Student: The target is a DUF3888 domain-containing protein from Thermoactinomycetaceae.

Target sequence: MKHKFILYILCCLMLFTTTGFSHPSQIPNQEYLHERALIGTLSPSIYNAIAGYYGSTKLFDSEKMISVEQSPAGSNIYIVKVQVTTFEGPQNPPYGIETVTLRVGFQGITVINFQHRDKA

Starting minibinder: PSEKEKIAKKIAEDAKKALKDLGLEVVEVEFDPEEGTLTLTLRDAKTGKPAGKITVNLDKKEIIFNIEESNQPYMNPMHKIVEKNLQ

Co-folded model of the target and the binder:
């Protein structure tokens, strides 16, 4: 009888000792903030490229930084790739996936590649 | 020729006409039947300088513009041509 109570107490203690899961971070890291700020500065060029492809203003969201690379290596010229999802009305189909590649350097921001595909 | 090759030829024909009106010449047309990709190599008709490449993947309904200048006047015409032929 006493051993059954002790076992129950030990099982409860084991359960309580495993409840120390961390909370999700509520503070955005600096890399995320830098990424969002960079996307913000690129937004006019991204917007213009998408509008050029569609022939008119097109709604989009889900901006994602795909890559940032120097080109040439060791230069102050960066090739930045950003991907967005385009849609009709309030996020209605058909959806498009647009990937915009921009050259960023001392001469400004230039779109050098644009890729469109239909979202499956 | 396959159905994809027929579609690719139609896209290339429509593109040559529409891009000529924009001062662009298609100097090379390549269709890769294994990948299902059509590649158009462009030249500025006035200067003879390279003007970029357009790649269309017929399976993925994907269009890629490699832009030699920051000018993008051919992207909407190509969107319309591909949309028409892949509908």
């Amino acid at each position: 009888m006493k051993h059954k109570f002790i076992l129950y107490i030990l099982c409860c203690l084991m359960l309580f000792t495993t409840t120390g899961f961390s909370h999700p971070s509520q503070i955005p890291n600096q890399e995320y903030l830098h990424e969002r700020a960079l996307i913000g500065t690129l937004s006019p060029s991204i917007y213009n490229a998408i509008a050029g492809y569609y022939g008119s203003t097109k709604l989009f969201d889900s901006e994602k930084m795909i890559s940032v690379e120097q080109s040439p290596a060791g230069s102050n010229i960066y090739i930045v790739k950003v991907q967005v999802t385009t849609f009709e009305g309030p996020q209605n189909p058909p959806y498009g996936i647009e990937t915009v590649t921009l050259r960023v350097g001392f001469q400004g921001i230039t779109v050098i590649n644009f890729q469109h595909r239909d979202k499956a | 020729p396959s159905e994809k090759e027929k579609i690719a030829k139609k896209i290339a024909e429509d593109a040559k006409k529409a891009l000529k009106d924009l001062g662009l010449e298609v100097v090379e047309v390549e269709f890769d039947p294994e990948e299902g990709t059509l590649t158009l190599t462009l030249r500025d008709a006035k200067t003879g300088k390279p003007a970029g490449k357009i790649t269309v993947n017929l399976d993925k309904k994907e269009i890629i513009f490699n832009i030699e200048e920051s000018n993008q006047p051919y992207m909407n015409p190509m969107h319309k041509i591909v949309e028409k032929n892949l509908q």

The structures and binding effects described here, however plausible, are computed rather than measured.

What does the binder mutation F65D do?

Tutor: Predicted affinity is far lower. F65, on binder strand 4, rests against the target's Y53 and F114, whereas the mutant has no reliable bound structure. A small, charged aspartate probably cannot replace a ring in this aromatic patch.

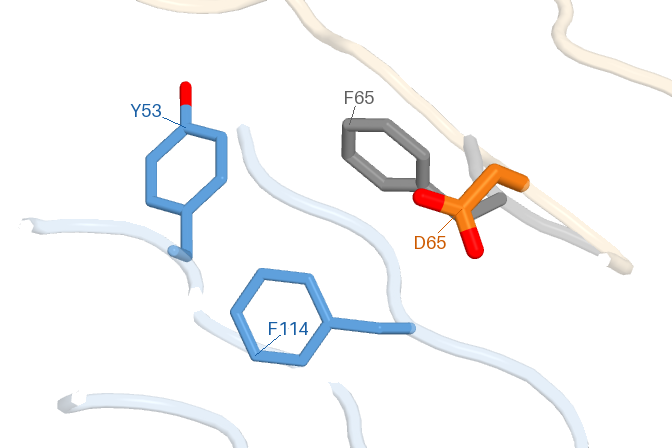
F65D overlaid on the parent pose near target Y53 and F114, with the old side chain gray, the new orange and target residues blue. Throughout, dashed lines are the polar contacts of just the one model drawn; the description keeps to bonds found in a majority of the models.

Student: What about E62K?

Tutor: It is predicted to be very damaging. On the same strand, E62 hydrogen-bonds to target Q115 and touches R117; with lysine, the binder's placement becomes uncertain. Positive charge beside that arginine may be repelled.

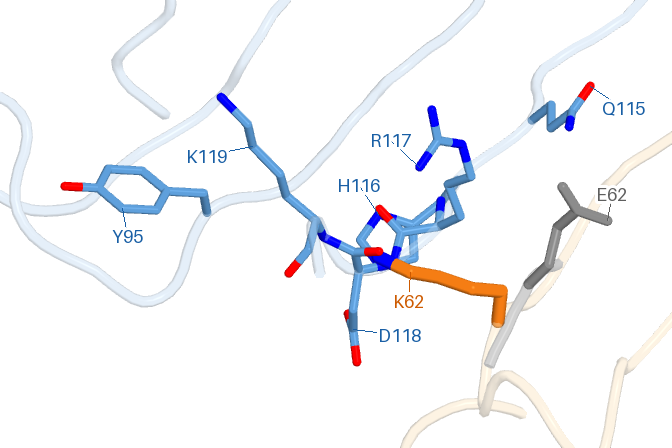
E62K overlaid on the parent pose near target Q115, R117 and D118.

Student: And I64R?

Tutor: Predicted affinity is about unchanged, so I64 stays. Isoleucine touches target Q115, while arginine also hydrogen-bonds to it and reaches N113. The binder's E62 loses its own Q115 bond, perhaps offsetting the gains.

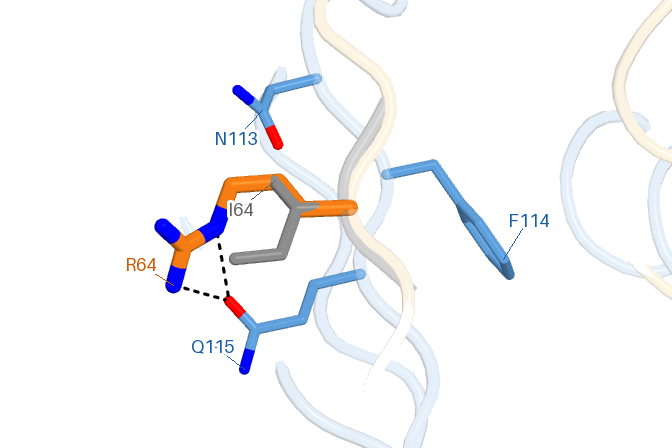
I64R beside target N113, F114 and Q115.

Student: How does I67L fare?

Tutor: This mutant is expected to be a weaker binder. I67, on strand 4, lies against target I112 and pairs with its backbone. Leucine keeps no lasting contact, suggesting that isoleucine's strand-favoring branched shape matters.

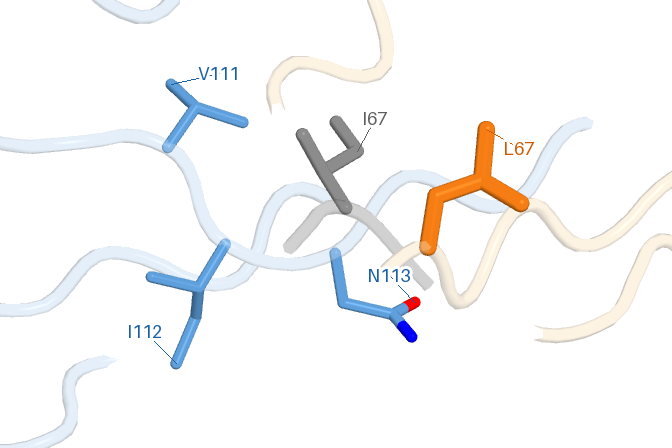
I67L beside target V111, I112 and N113.

Student: What happens with K60E?

Tutor: Predicted affinity is higher, and this becomes the parent sequence. The loop lysine only grazes target R117 and D118, and glutamate grazes R117, whose charge may suit it better. Elsewhere, binder E68 gains a salt bridge to target R103, and binder M75 reaches target A49.

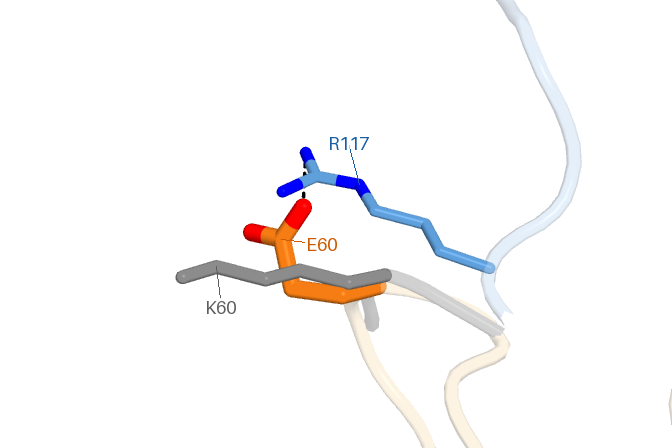
K60E near target R117.

Student: And K61Y with I64V?

Tutor: Together they are predicted to be harmful. Tyrosine turns a glancing contact with target D118 into packing and a backbone hydrogen bond, and valine still touches target Q115. However, binder I67 loses target V111, and the R103 salt bridge disappears. Neither mutation can be blamed individually.

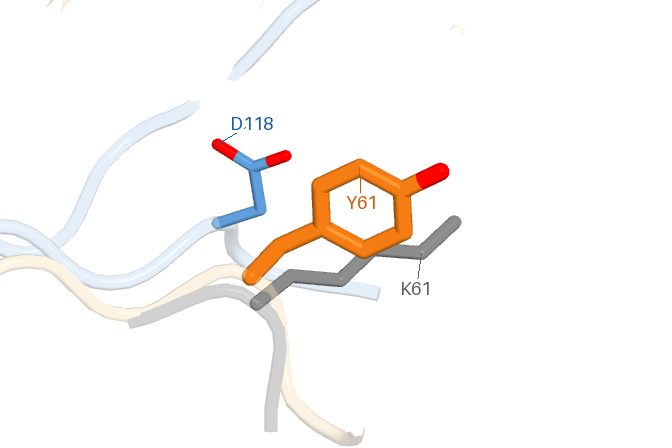
K61Y beside target D118.

Student: What does I67L do in this parent sequence?

Tutor: The mutant is again predicted to bind more weakly. Isoleucine contacts target V111 and I112 and bonds to the latter's backbone, while leucine merely brushes I112. Similar hydrophobicity is apparently not enough.

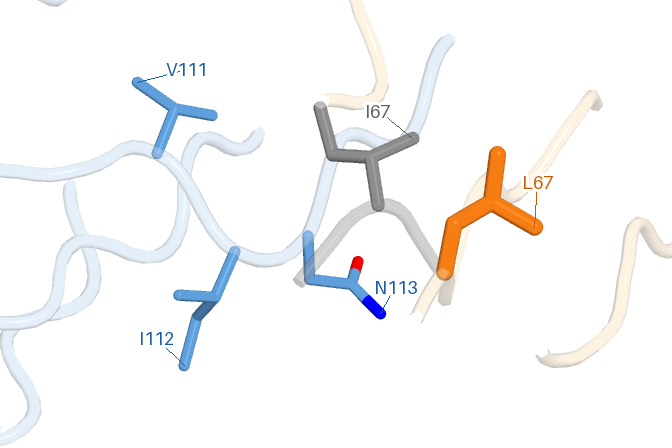
I67L with target V111, I112 and N113.

Student: How about F65Y?

Tutor: Predicted affinity is much lower. Phenylalanine sits against target Y53 and F114, but tyrosine yields no trustworthy pose. Its hydroxyl may crowd the site or be costly to bury.

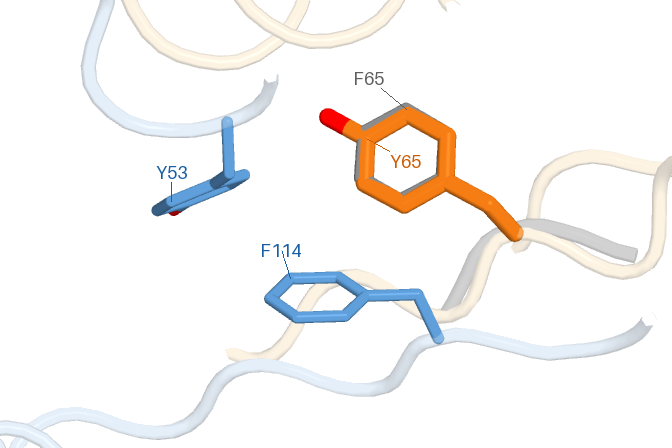
F65Y near target Y53 and F114.

Student: What about N76I plus H79I?

Tutor: The pair is predicted to be severely damaging. On binder helix 2, N76 hydrogen-bonds to the backbone of target G52, Y53 and Y54, and H79 bonds to Y53. The mutant cannot be placed reliably. Isoleucine side chains form no hydrogen bonds, a plausible cause, though the two effects cannot be separated.

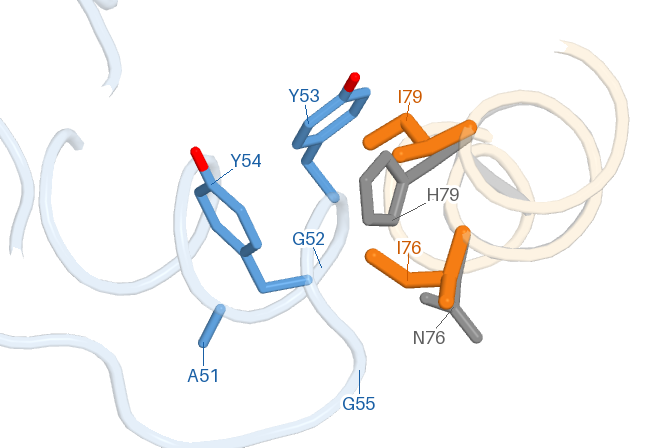
N76I and H79I overlaid on the parent pose near target G52, Y53, Y54 and G55.

Student: And M75V?

Tutor: A much weaker binder is expected. From helix 2, M75 spans target A49, G52, Y53 and F114. Valine leaves the complex uncertain, probably because it is too short and less suited to a helix.

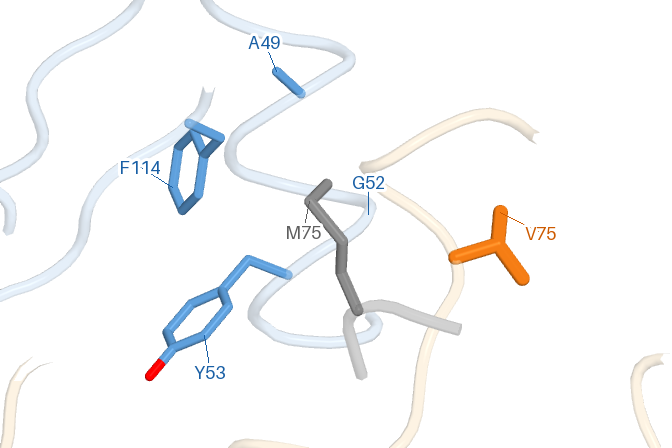
M75V overlaid on the parent pose near target A49, G52, Y53 and F114.

Student: What comes of combining I63S and M75Y?

Tutor: This mutant is predicted to bind far more weakly. Both I63, on strand 4, and M75 press against target Y53, and no dependable pose survives their replacement. Serine may cover too little and tyrosine may fit poorly; either or both could be responsible.

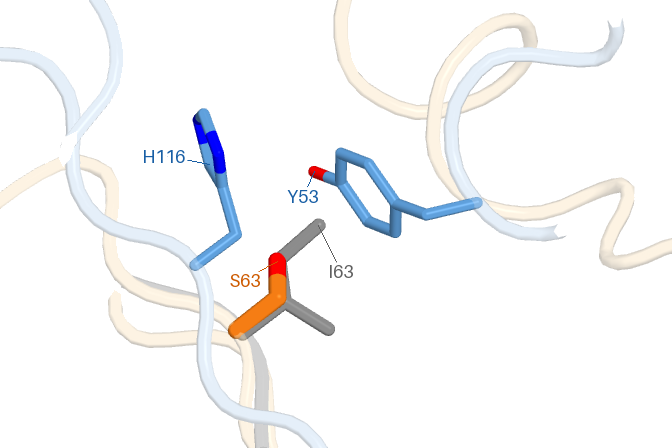
I63S near target Y53 and H116.

Student: And K61R with Q72F?

Tutor: They are predicted to be advantageous, and both join the parent sequence. Where lysine only skims target D118, arginine makes a salt bridge and a backbone hydrogen bond. Loop residue Q72 has no stable contact, whereas phenylalanine lies across target V111 through F114, plausibly burying nonpolar surface. The gain comes despite binder I67 losing its contacts.

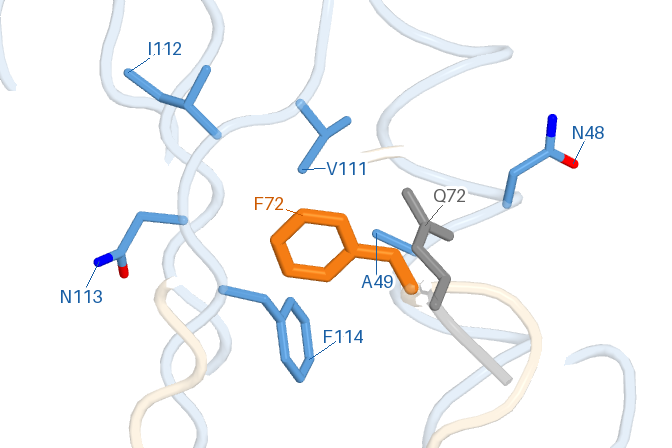
Q72F with target N48, A49 and V111 through F114.

Student: What does H79R do?

Tutor: It is predicted to be tolerated, without a gain, so H79 remains. Histidine hydrogen-bonds to target Y53, arginine bonds to the backbone of Y53 and Y54, and both lean on those tyrosines. Either seems able to combine packing with polar contact.

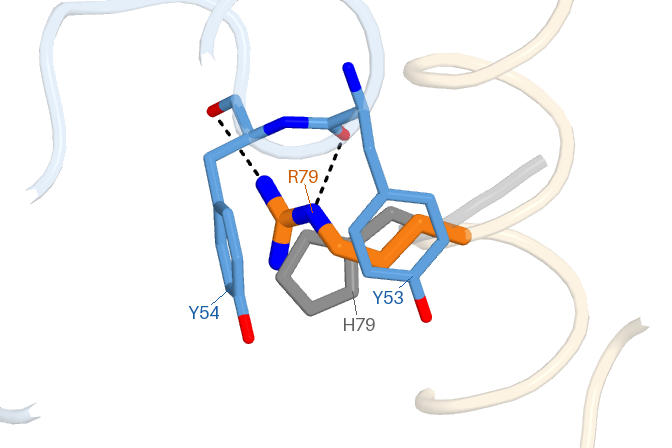
H79R beside target Y53 and Y54.

Student: What about the reversal F72Q?

Tutor: Predicted affinity is lower. Glutamine gives up the ring's contacts with target V111 through F114, although binder I67 regains target I112. Since R61 is still present, this isolates a predicted benefit from F72.

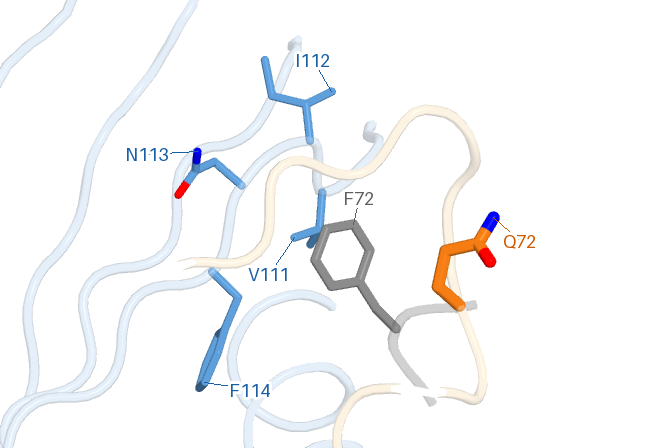
F72Q beside target V111 through F114.

Student: How does F65Y fare in this background?

Tutor: It is again predicted to be very harmful. Here tyrosine keeps phenylalanine's contacts with target Y53 and F114, so these do not explain the drop. Farther off, binder R61 loses its backbone bond and packing with target D118, possibly reflecting a shifted strand.

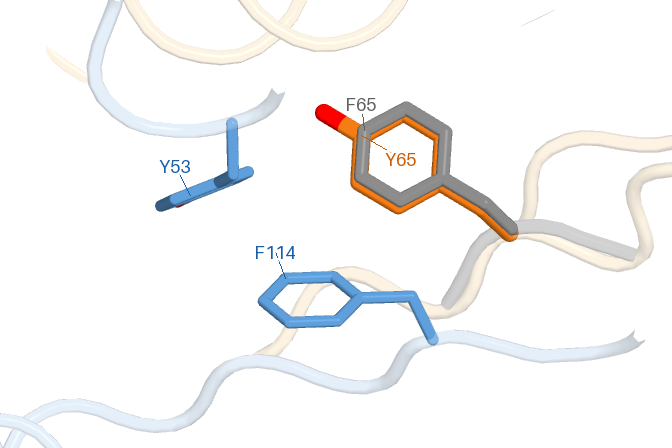
F65Y with target Y53 and F114.

Student: And I63S together with E69V?

Tutor: Predicted affinity is far lower. I63 touches target Y53 and H116, and loop residue E69 touches target T110; the mutant has no convincing bound arrangement. Both mutants containing I63S fare badly, casting suspicion on lost hydrophobic packing, but neither isolates it.

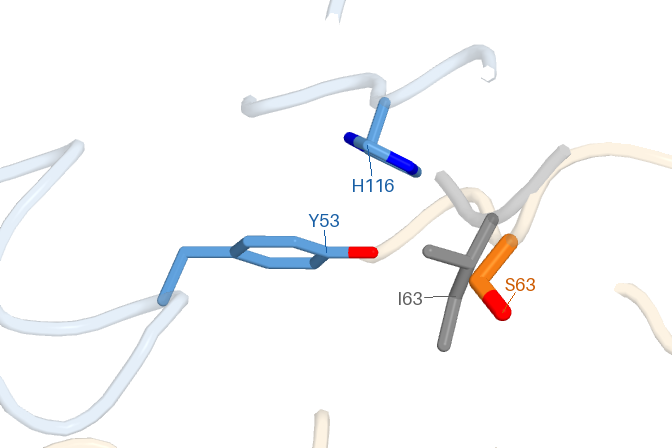
I63S with target Y53 and H116.

Student: What about I64S?

Tutor: It is predicted to be harmless but no better, and is not kept. Serine preserves the contact with target Q115 and adds a hydrogen bond, while binder E62 loses its own. As with arginine here, one bond seems to replace another.

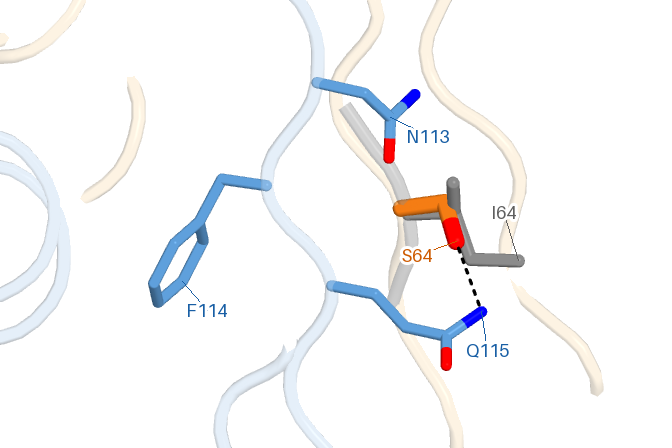
I64S beside target N113, F114 and Q115.

Student: What happens with S70G?

Tutor: The mutant is predicted to bind more tightly and becomes the parent sequence. This loop serine has no persistent contact, and glycine hardly reaches target T110 and V111. However, binder F65 and N66 gain hydrogen bonds to target N113, and binder I67 again pairs with target I112. Glycine's flexibility may let the strand settle, at the cost of some loop packing.

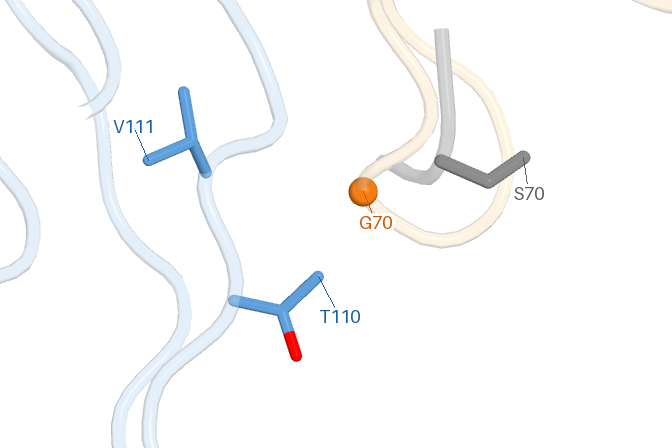
S70G near target T110 and V111, with the earlier binder overlaid on the new pose.

Student: And N66H?

Tutor: Predicted affinity is essentially the same, so N66 stays. Its hydrogen bond from strand 4 to target N113 gives way to faint contact with I112 and N113, suggesting that this bond is dispensable.

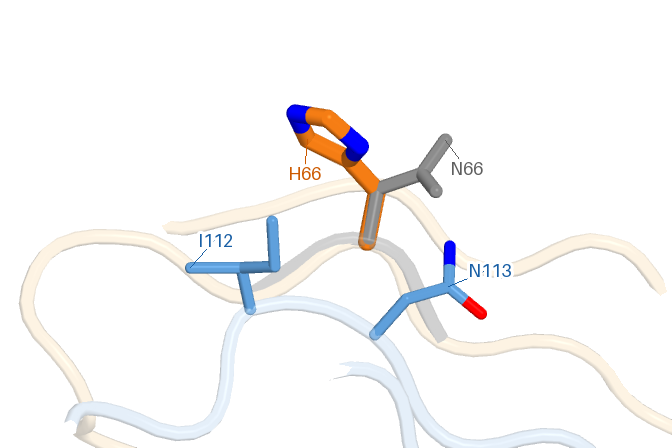
N66H beside target I112 and N113.

Student: Which sequence ranks highest overall?

Tutor: The one carrying K60E, K61R, S70G and Q72F, which has a confidently modelled interface and is expected to be a much stronger binder than the start.

Final sequence: PSEKEKIAKKIAEDAKKALKDLGLEVVEVEFDPEEGTLTLTLRDAKTGKPAGKITVNLDEREIIFNIEEGNFPYMNPMHKIVEKNLQ

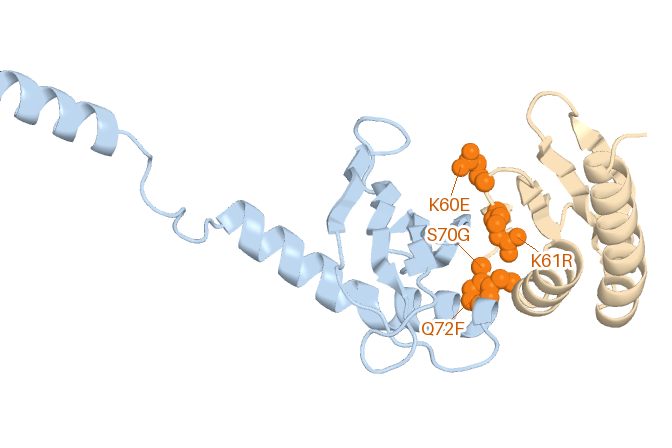
The final complex, with the target pale blue, the binder pale orange and side chains differing from the start as orange spheres.

Student: What does this target want from a binder?

Tutor: The predictions favor a strand that pairs its backbone with target D118, H116, F114 and I112 through binder positions 61, 63, 65 and 67. Around target Y53 and F114, they favor closely fitting hydrophobic side chains: phenylalanine at 65, methionine at 75 and probably isoleucine at 63. Isoleucine suits 67, and phenylalanine helps at 72, where it finally rests on the target helix at N48, A49 and G52.

Around that core, the binder does best with glutamates at 60 and 62 near target R117, a flexible glycine at 70, and possibly arginine at 61 facing target D118. Hydrogen-bonding side chains, asparagine at 76 and histidine or arginine at 79, appear to suit the end of the target helix. Binder positions 64 and 66 are more forgiving.

The predictions argue against aspartate or tyrosine at 65, lysine at 62, leucine at 67, valine at 75, and isoleucines at 76 and 79 together.